# A minibinder against a HIT domain-containing protein

The starting design is a 93-residue minibinder that lays its β-strands against a loop and a strand of its target, a HIT domain-containing protein.

Target sequence: MSEEPKELTLFEKIANHTIPSDMVYEDDLCCAFKDINPCAPVHIIVVPKVCDGLTQLRYMREDQEQLVGHLMRVVGIVAMQQHLEPGYRVVINDGPDAQQTVLHLHIHVIGGKKCGWPPV

Starting design: GVLVFLRRRFTMEVFFIEYEGESYVPIKASARRRRDLERLARRLRRLAERAAREYGASFSINRWPARDKYKLHVQVKKGHEAISAEDAAEVAR

Predicted complex (target, then binder):
């Protein structure tokens, strides 16, 4: 058992309403809110409310598979609420080459425009 | 601080927070019936629009279905000046 400080991540603080957000979805397990620096007309971040060691996709435990499955279901719900029927891109950044800066799993939902190809 | 309104037709929570020198009043609510949530959403929109007109507040309102209920989130920036506990209680009545 690690002796992590009991400091909450940025996304845990957003999820418990101590940091303001433009929240578009919330349930007992997760929430979704608008990115403050959007890269497209729709740019939503979906996060689990509690990090629980899930800083990156690479650290997902077997007992977190249902949680992550739920997050992906919420991605689909949020995309339709945001009128992304023409399509959207889902991005999870893992590690420094992906430019991950917050060590709390978060899923980008990007749309409202034709996305570029190739992805990078 | 937080105000909690538990009603037969909905639950509403009103937060009063400060962040980076600005005040905010986030409001979240849920109801089992869409009609009940939409009525609450209309009342909250009226309150938020009044806050915008009288205090220069800005706001957002988002609603979504979730499992067996309907949920909303309202964010009011500059909210402490514009939204009182009495305003919240009146909306929850």
């Amino acid at each position: 058992m690690s002796e992590e400080p009991k400091e909450l991540t940025l996304f845990e603080k957003i999820a418990n309403h101590t940091i303001p957000s433009d929240m578009v979805y919330e349930d007992d397990l997760c929430c979704a809110f608008k990115d403050i620096n959007p890269c497209a007309p729709v740019h939503i971040i979906v996060v689990p409310k509690v990090c629980d060691g899930l800083t990156q996709l690479r650290y997902m435990r077997e007992d977190q598979e249902q949680l992550v499955g739920h997050l992906m279901r919420v991605v689909g719900i949020v995309a339709m609420q945001q009128h992304l029927e023409p399509g959207y891109r889902v991005v999870i950044n893992d590690g420094p080459d992906a430019q991950q800066t917050v060590l709390h799993l978060h899923i980008h939902v990007i749309g409202g425009k034709k996305c570029g190809w190739p992805p990078v | 601080g937080v105000l909690v309104f538990l009603r037969r037709r909905f639950t509403m929570e009103v937060f009063f927070i400060e962040y980076e020198g600005e005040s905010y009043v986030p409001i979240k609510a849920s109801a089992r019936r869409r009609r009940d949530l939409e009525r609450l959403a209309r009342r909250l929109r009226r309150l938020a629009e009044r806050a915008a007109r009288e205090y220069g507040a800005s706001f957002s309102i988002n609603r979504w279905p979730a499992r067996d209920k309907y949920k909303l989130h309202v964010q009011v920036k500059k909210g402490h000046e514009a939204i009182s506990a009495e305003d919240a209680a009146e909306v929850a009545r």

Binder strands 2 and 3 mainly cover the target loop around His17 and Pro20, while strands 4 and 5 meet the target from Ser21 to Glu26. All structures and binding effects here are computed and would need confirming by experiment. Mutations are always in the binder, and each mutant is compared with its parent, the best design so far.

## Strands 4 and 5 around target Met23

The first mutant combines Asn62 to Trp with Gln75 to Leu. Asn62 hydrogen-bonds to target Asp22 and the Met23 backbone, and Gln75 to the target's Ser21 backbone. What the pair does is sharply reduce predicted binding. No reliable bound arrangement emerges. Losing both polar side chains may be responsible, but their effects cannot be separated.

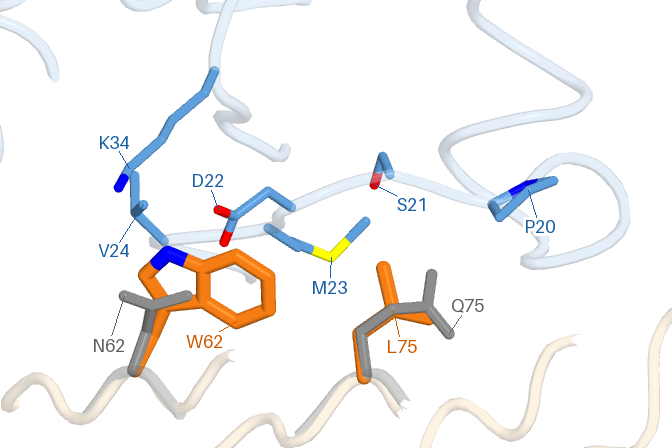
Asn62 to Trp and Gln75 to Leu, overlaid on the parent's pose near target Ser21 to Val24, with old side chains gray, new ones orange and target residues blue. Only one of the repeated predictions is pictured each time, with dashes for its possible hydrogen bonds; the text follows the consensus of the predictions, so the two can differ.

Ala48 to Val, in helix 1, comes with His73 to Gln, on strand 5. Ala48 has no stable target contact, while His73 rests against target Met23. The expected effect on affinity is detrimental. Gln73 keeps that contact and hydrogen-bonds to the target's Ser21 backbone, and Val48 stays off the interface, so the contacts do not explain the decline.

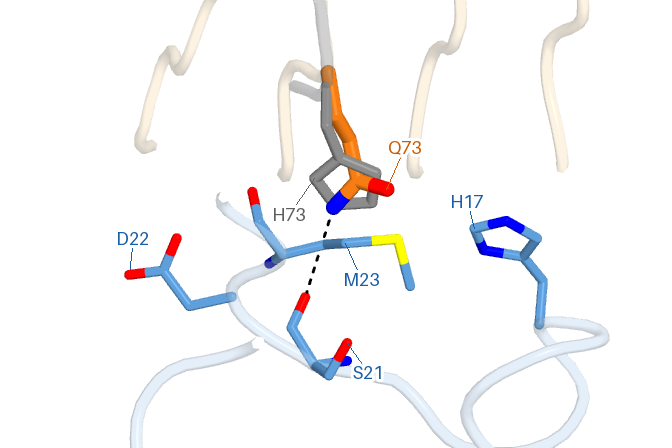
His73 to Gln, with target His17, Ser21, Asp22 and Met23.

His73 to Arg, alone, puts a long cation in place of the ring beside target Met23. Modelled binding deteriorates versus the parent. Arg73 adds hydrogen bonds to target His17 and the Ser21 backbone, but binder Lys71 loses its bond to the target's Glu26 backbone. The longer side chain may disturb the surrounding fit.

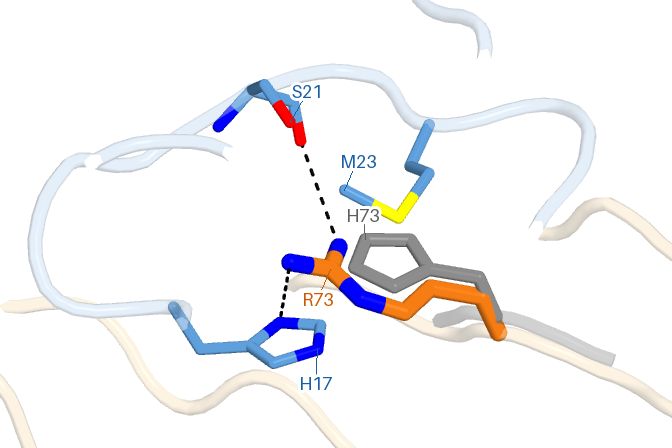
His73 to Arg, with target His17, Ser21 and Met23.

## Strand 2 and the target loop

Phe15 to Leu replaces a ring that lies against target His17. The mutation is predicted to make the binder hold its target about as well as before, and it is not kept. Leu15 only grazes the histidine, suggesting that this contact contributes little.

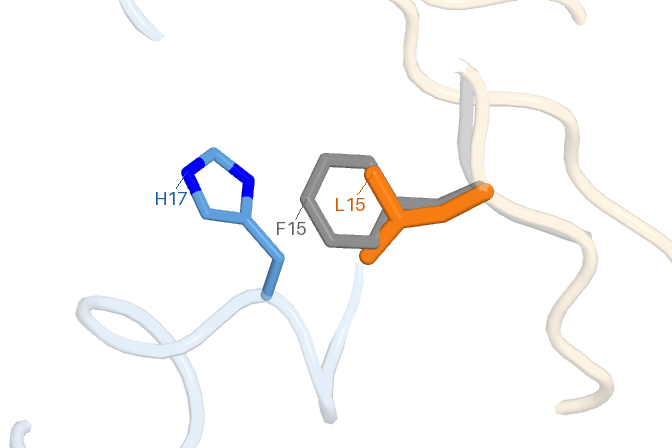
Phe15 to Leu, beside target His17.

Tyr19 to Met changes the residue covering target Ile19 and Pro20. This mutant is expected to bind less strongly. Met19 reaches both residues, but binder Ile17 loses touch with target Pro20. A flat ring probably supports this patch better than a flexible chain.

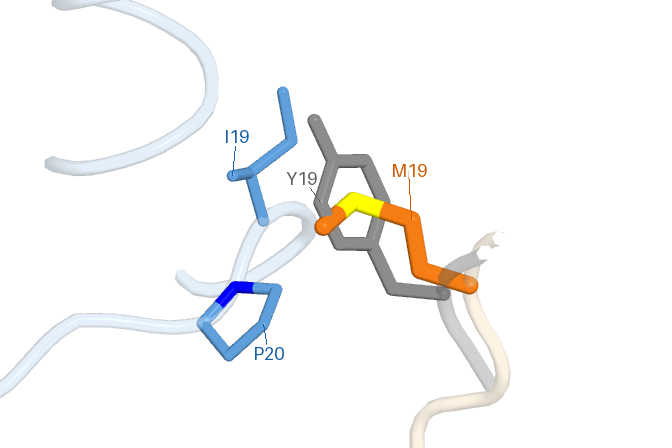
Tyr19 to Met, with target Ile19 and Pro20.

Tyr19 to Lys alters the same contact, together with Pro65 to Lys on strand 4, where the proline brushes target Tyr25 and Gln81. In the prediction, these mutations greatly reduce binding. The binder has no dependable placement. A charge on the nonpolar patch is a plausible cause, though either lysine could contribute.

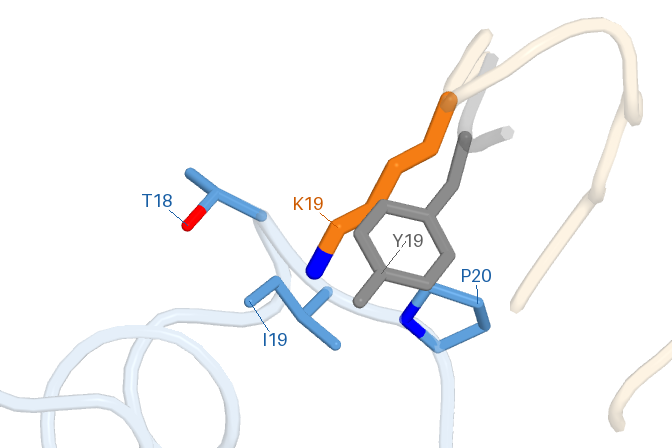
Tyr19 to Lys, overlaid on the parent's pose near target Thr18, Ile19 and Pro20.

## Along the target strand and its flanks

Asn62 to Trp returns, now with Arg67 to Asn. Asn62 bonds to target Asp22 and Met23, whereas Arg67, in a loop, only skims target Asp28 and Leu29. The computed effect on affinity is severely detrimental. No convincing complex forms, and suspicion falls on the bulky tryptophan shared with the first mutant, although neither mutant isolates it.

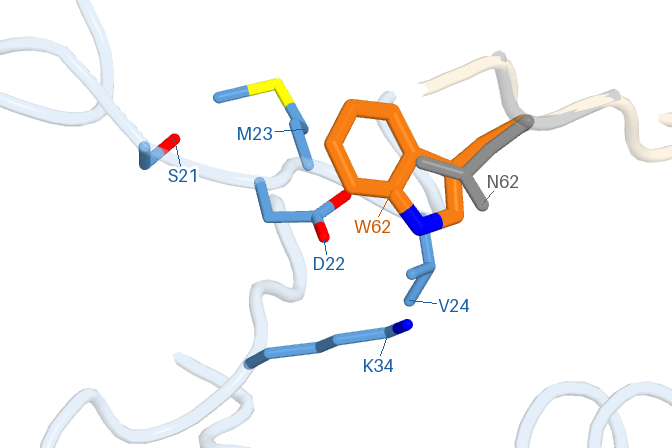
Asn62 to Trp, overlaid on the parent's pose near target Ser21 to Val24 and Lys34.

His73 to Leu offers target Met23 a purely nonpolar neighbor. Predicted binding falls below the parent's. Leu73 still meets the methionine, but contacts shift elsewhere: binder Ser60 and Asn62 both lose their hydrogen bonds to target Asp22. All three replacements retain the Met23 contact, so histidine's particular shape and polarity seem to matter.

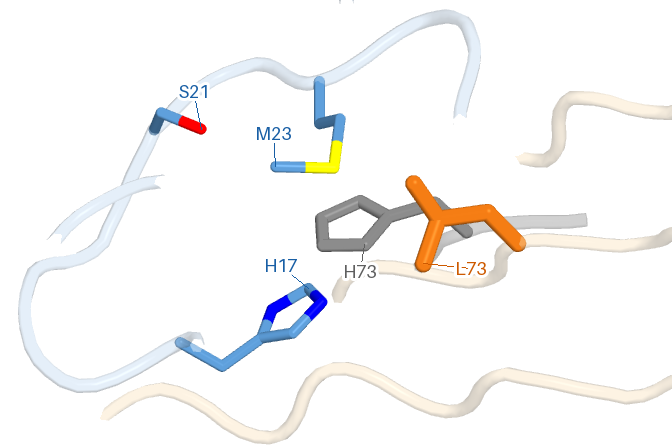
His73 to Leu, with target His17, Ser21 and Met23.

Asn62 to Val, alone, removes the amide that bonds to target Asp22 and the Met23 backbone. It makes the modelled binder bind far worse. The model settles on no clear pose. Valine is similar in size but has no side-chain hydrogen bonds to offer, which points to those bonds as an anchor.

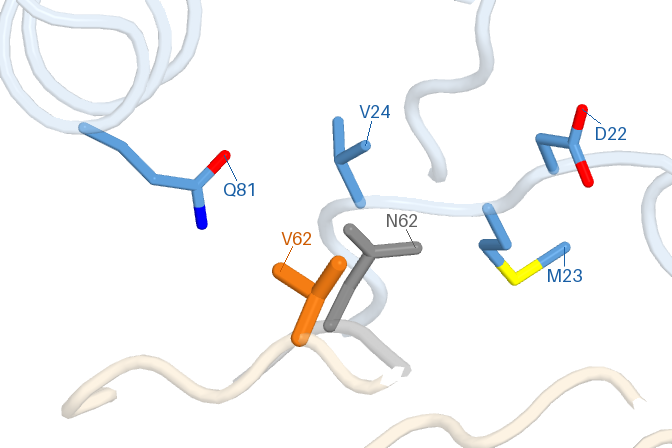
Asn62 to Val, with target Asp22, Met23, Val24 and Gln81.

Lys28 to Arg, on strand 3, changes a residue that touches target His17, forms a salt bridge with target Glu26 and sits near the like charge of target Lys49. The mutant is predicted to bind about as strongly, and it is not kept. Arg28 adds a hydrogen bond to the histidine, but the same attraction and repulsion remain, perhaps explaining the tie.

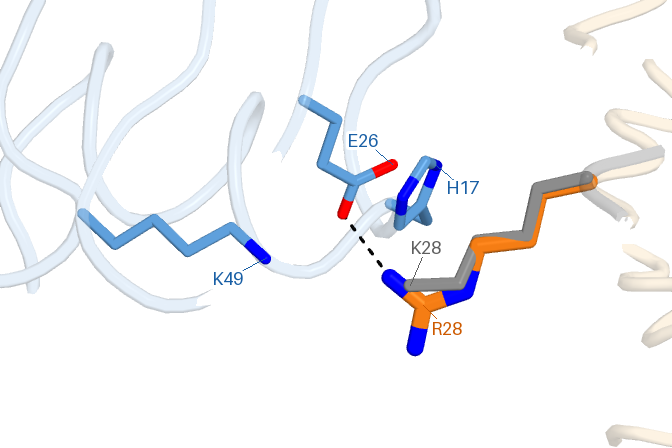
Lys28 to Arg, with target His17, Glu26 and Lys49.

Lys71 to Glu reverses the charge of a strand 5 residue that hydrogen-bonds to the target's Glu26 backbone. What this does is cut computed binding drastically. The complex cannot be modelled with confidence. The new carboxylate is probably repelled by the target's acidic Glu26 and Asp27.

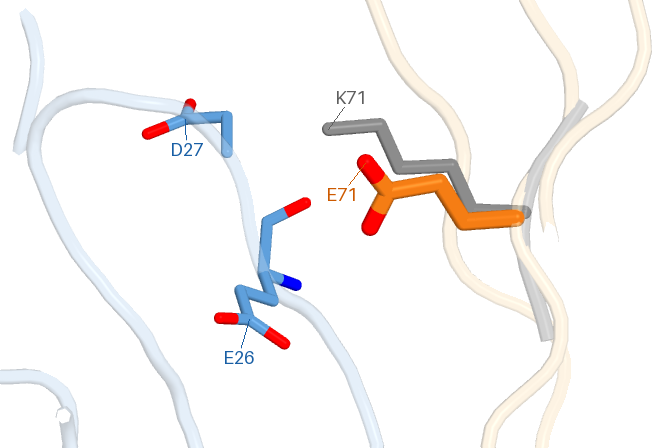
Lys71 to Glu, overlaid on the parent's pose near target Glu26 and Asp27.

Trp64 to Ser removes a strand 4 ring that spans target Val24, Tyr25 and Glu26 and bonds to the Glu26 backbone. The predicted effect on affinity is strongly detrimental. No trustworthy pose remains, presumably because serine is too small to cover the target strand.

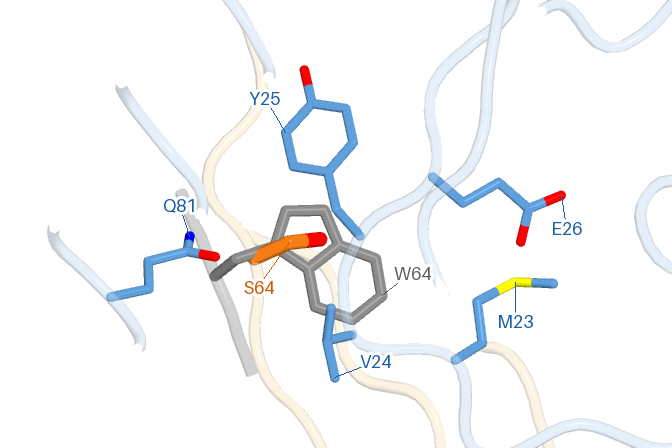
Trp64 to Ser, overlaid on the parent's pose near target Val24, Tyr25 and Glu26.

## Around target His17 and Glu26

Pro26 to Leu changes a strand 3 residue with no lasting target contact. Computed binding improves over the parent, and this mutant becomes the new parent. Leu26 lies against target His17, binder Lys28 gains a hydrogen bond to that histidine, and binder His73 gains one to target Glu26. Leucine may fill a gap, and removing proline may also regularize the strand.

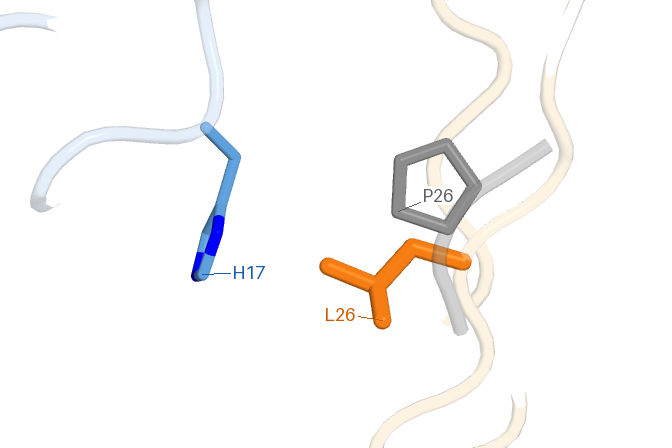
Pro26 to Leu, beside target His17.

Arg63 to Glu, on strand 4, is paired with Lys71 to Gly. Arg63 has no regular target partner, while Lys71 bonds to the target's Glu26 backbone. The pair is expected to make the binder bind much as before, and it is set aside. Gly71 loses the contact, while the Glu63 backbone bonds to target Gln81. Either the lysine's bond is dispensable or the other mutation compensates.

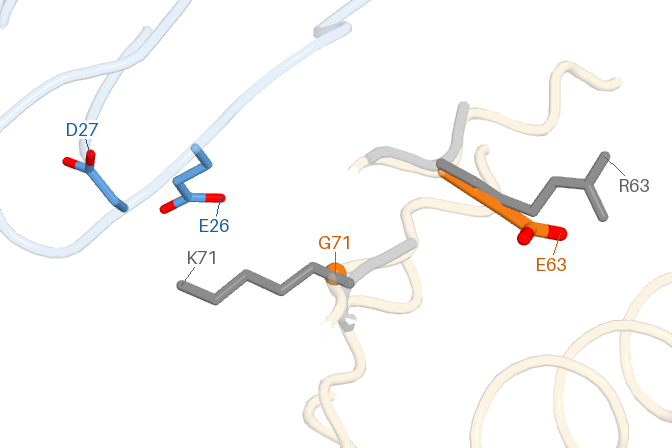
Lys71 to Gly and Arg63 to Glu, with target Glu26 and Asp27.

Ile17 to Glu puts a charge on strand 2, where the isoleucine now leans on target His17. This mutant is predicted to bind far less strongly. Glu17 hardly reaches the histidine, and binder Ser60 loses its bond to target Asp22. The site probably needs nonpolar packing, and shielding a carboxylate from water is costly.

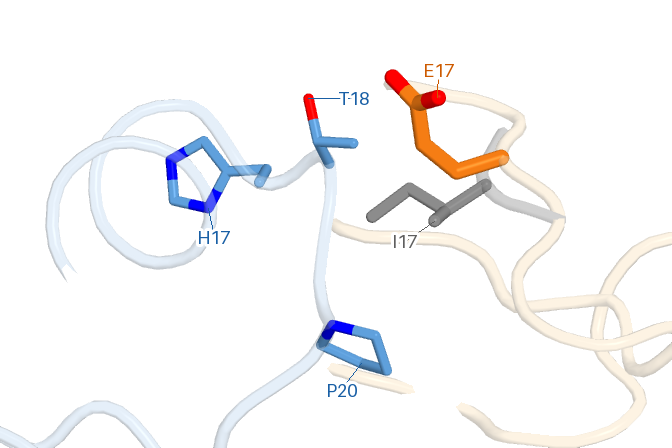
Ile17 to Glu, with target His17, Thr18 and Pro20.

## Strand 4 and its surroundings

Asn62 to Leu and Gln75 to His replace the amides that bond to target Asp22 and the backbone of target Ser21 and Met23. Together they greatly reduce modelled binding. The binder finds no well-defined position. This fits a need for Asn62, although His75 may share the blame.

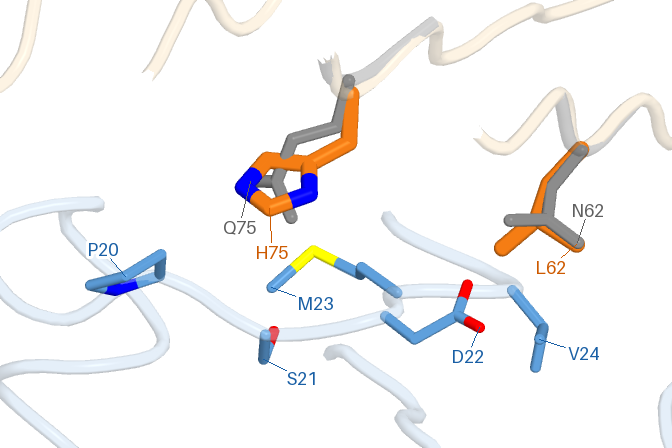
Asn62 to Leu and Gln75 to His, overlaid on the parent's pose near target Pro20 to Val24.

Ile17 to Lys and Trp64 to Tyr alter the packing on target His17 and on target Val24 to Glu26, respectively. The expected effect on affinity is highly detrimental. No credible pose is found. A charge at binder position 17 may again be at fault, but the tyrosine's own effect is unknown.

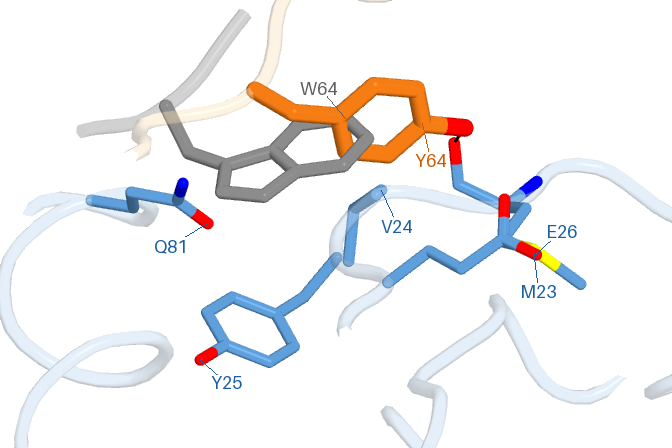
Trp64 to Tyr, with target Met23 to Glu26 and Gln81.

Pro65 to Asn changes a residue in glancing contact with target Gln81. Predicted binding improves over the parent, and the mutation is carried forward with Leu26. Asn65 itself makes only faint contacts, but binder Ala66 now settles on target Tyr25, while binder Ser60 and Lys71 lose their hydrogen bonds to the target. Removing proline may let the strand fit more closely.

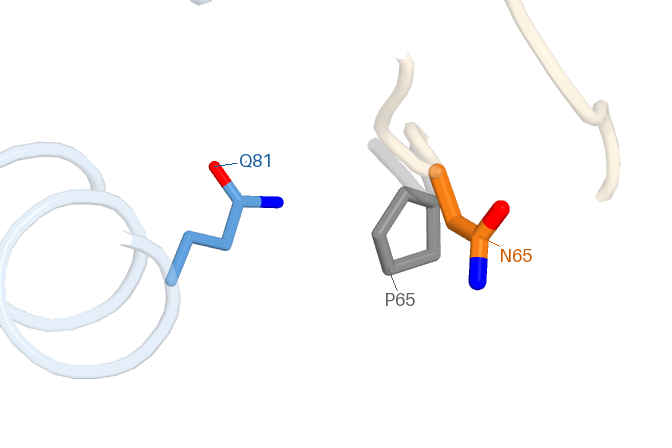
Pro65 to Asn, beside target Gln81.

Arg45 to Glu, in helix 1, accompanies Trp64 to Phe. Arg45 makes no persistent target contact, while Trp64 covers target Val24 to Glu26 and bonds to the Glu26 backbone. The mutant is computed to bind more strongly, and both mutations are kept. Phe64 preserves the packing without the hydrogen bond, binder Lys71 regains its own bond to that backbone, and Glu45 stays off the interface. A smaller ring apparently suffices, though neither mutation can be credited alone.

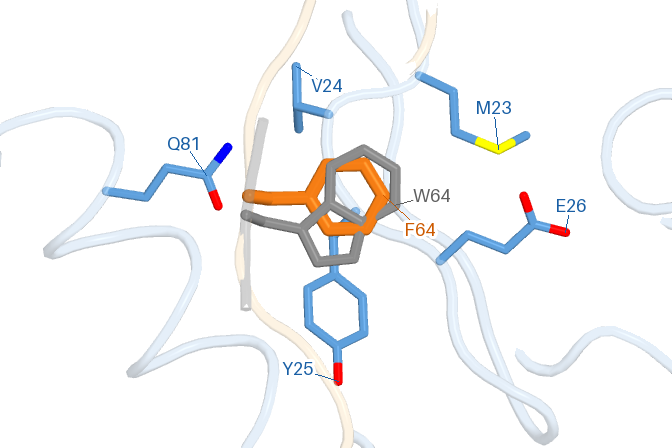
Trp64 to Phe, with target Met23 to Glu26 and Gln81.

## The whole interface

The best design carries Pro26 to Leu, Arg45 to Glu, Trp64 to Phe and Pro65 to Asn. It is predicted to bind far better than the starting design, with a confidently modelled interface.

Final design: GVLVFLRRRFTMEVFFIEYEGESYVLIKASARRRRDLERLARRLERLAERAAREYGASFSINRFNARDKYKLHVQVKKGHEAISAEDAAEVAR

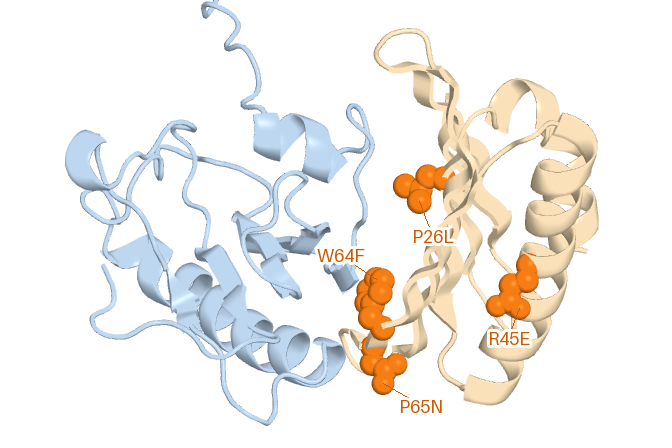
The final complex, with the target pale blue, the binder pale orange and side chains that differ from the start as orange spheres.

The predictions favor a polar anchor flanked by nonpolar packing. Binder Asn62 supplies the small amide for target Asp22 and the Met23 backbone, and His73 suits target Met23 better than any replacement tried. Binder position 64 needs a hydrophobic ring, such as phenylalanine, over target Val24 to Glu26. On the target loop, the preference is for binder Tyr19 over target Ile19 and Pro20, and for aliphatic Ile17 and Leu26 against target His17. Either lysine or arginine at binder position 28 can pair with target Glu26.

The predictions also favor leucine and asparagine over the strand prolines at binder positions 26 and 65. They argue against nonpolar residues at 62, a very small side chain at 64, an acid at 71, and charge at 17 or, less certainly, at 19.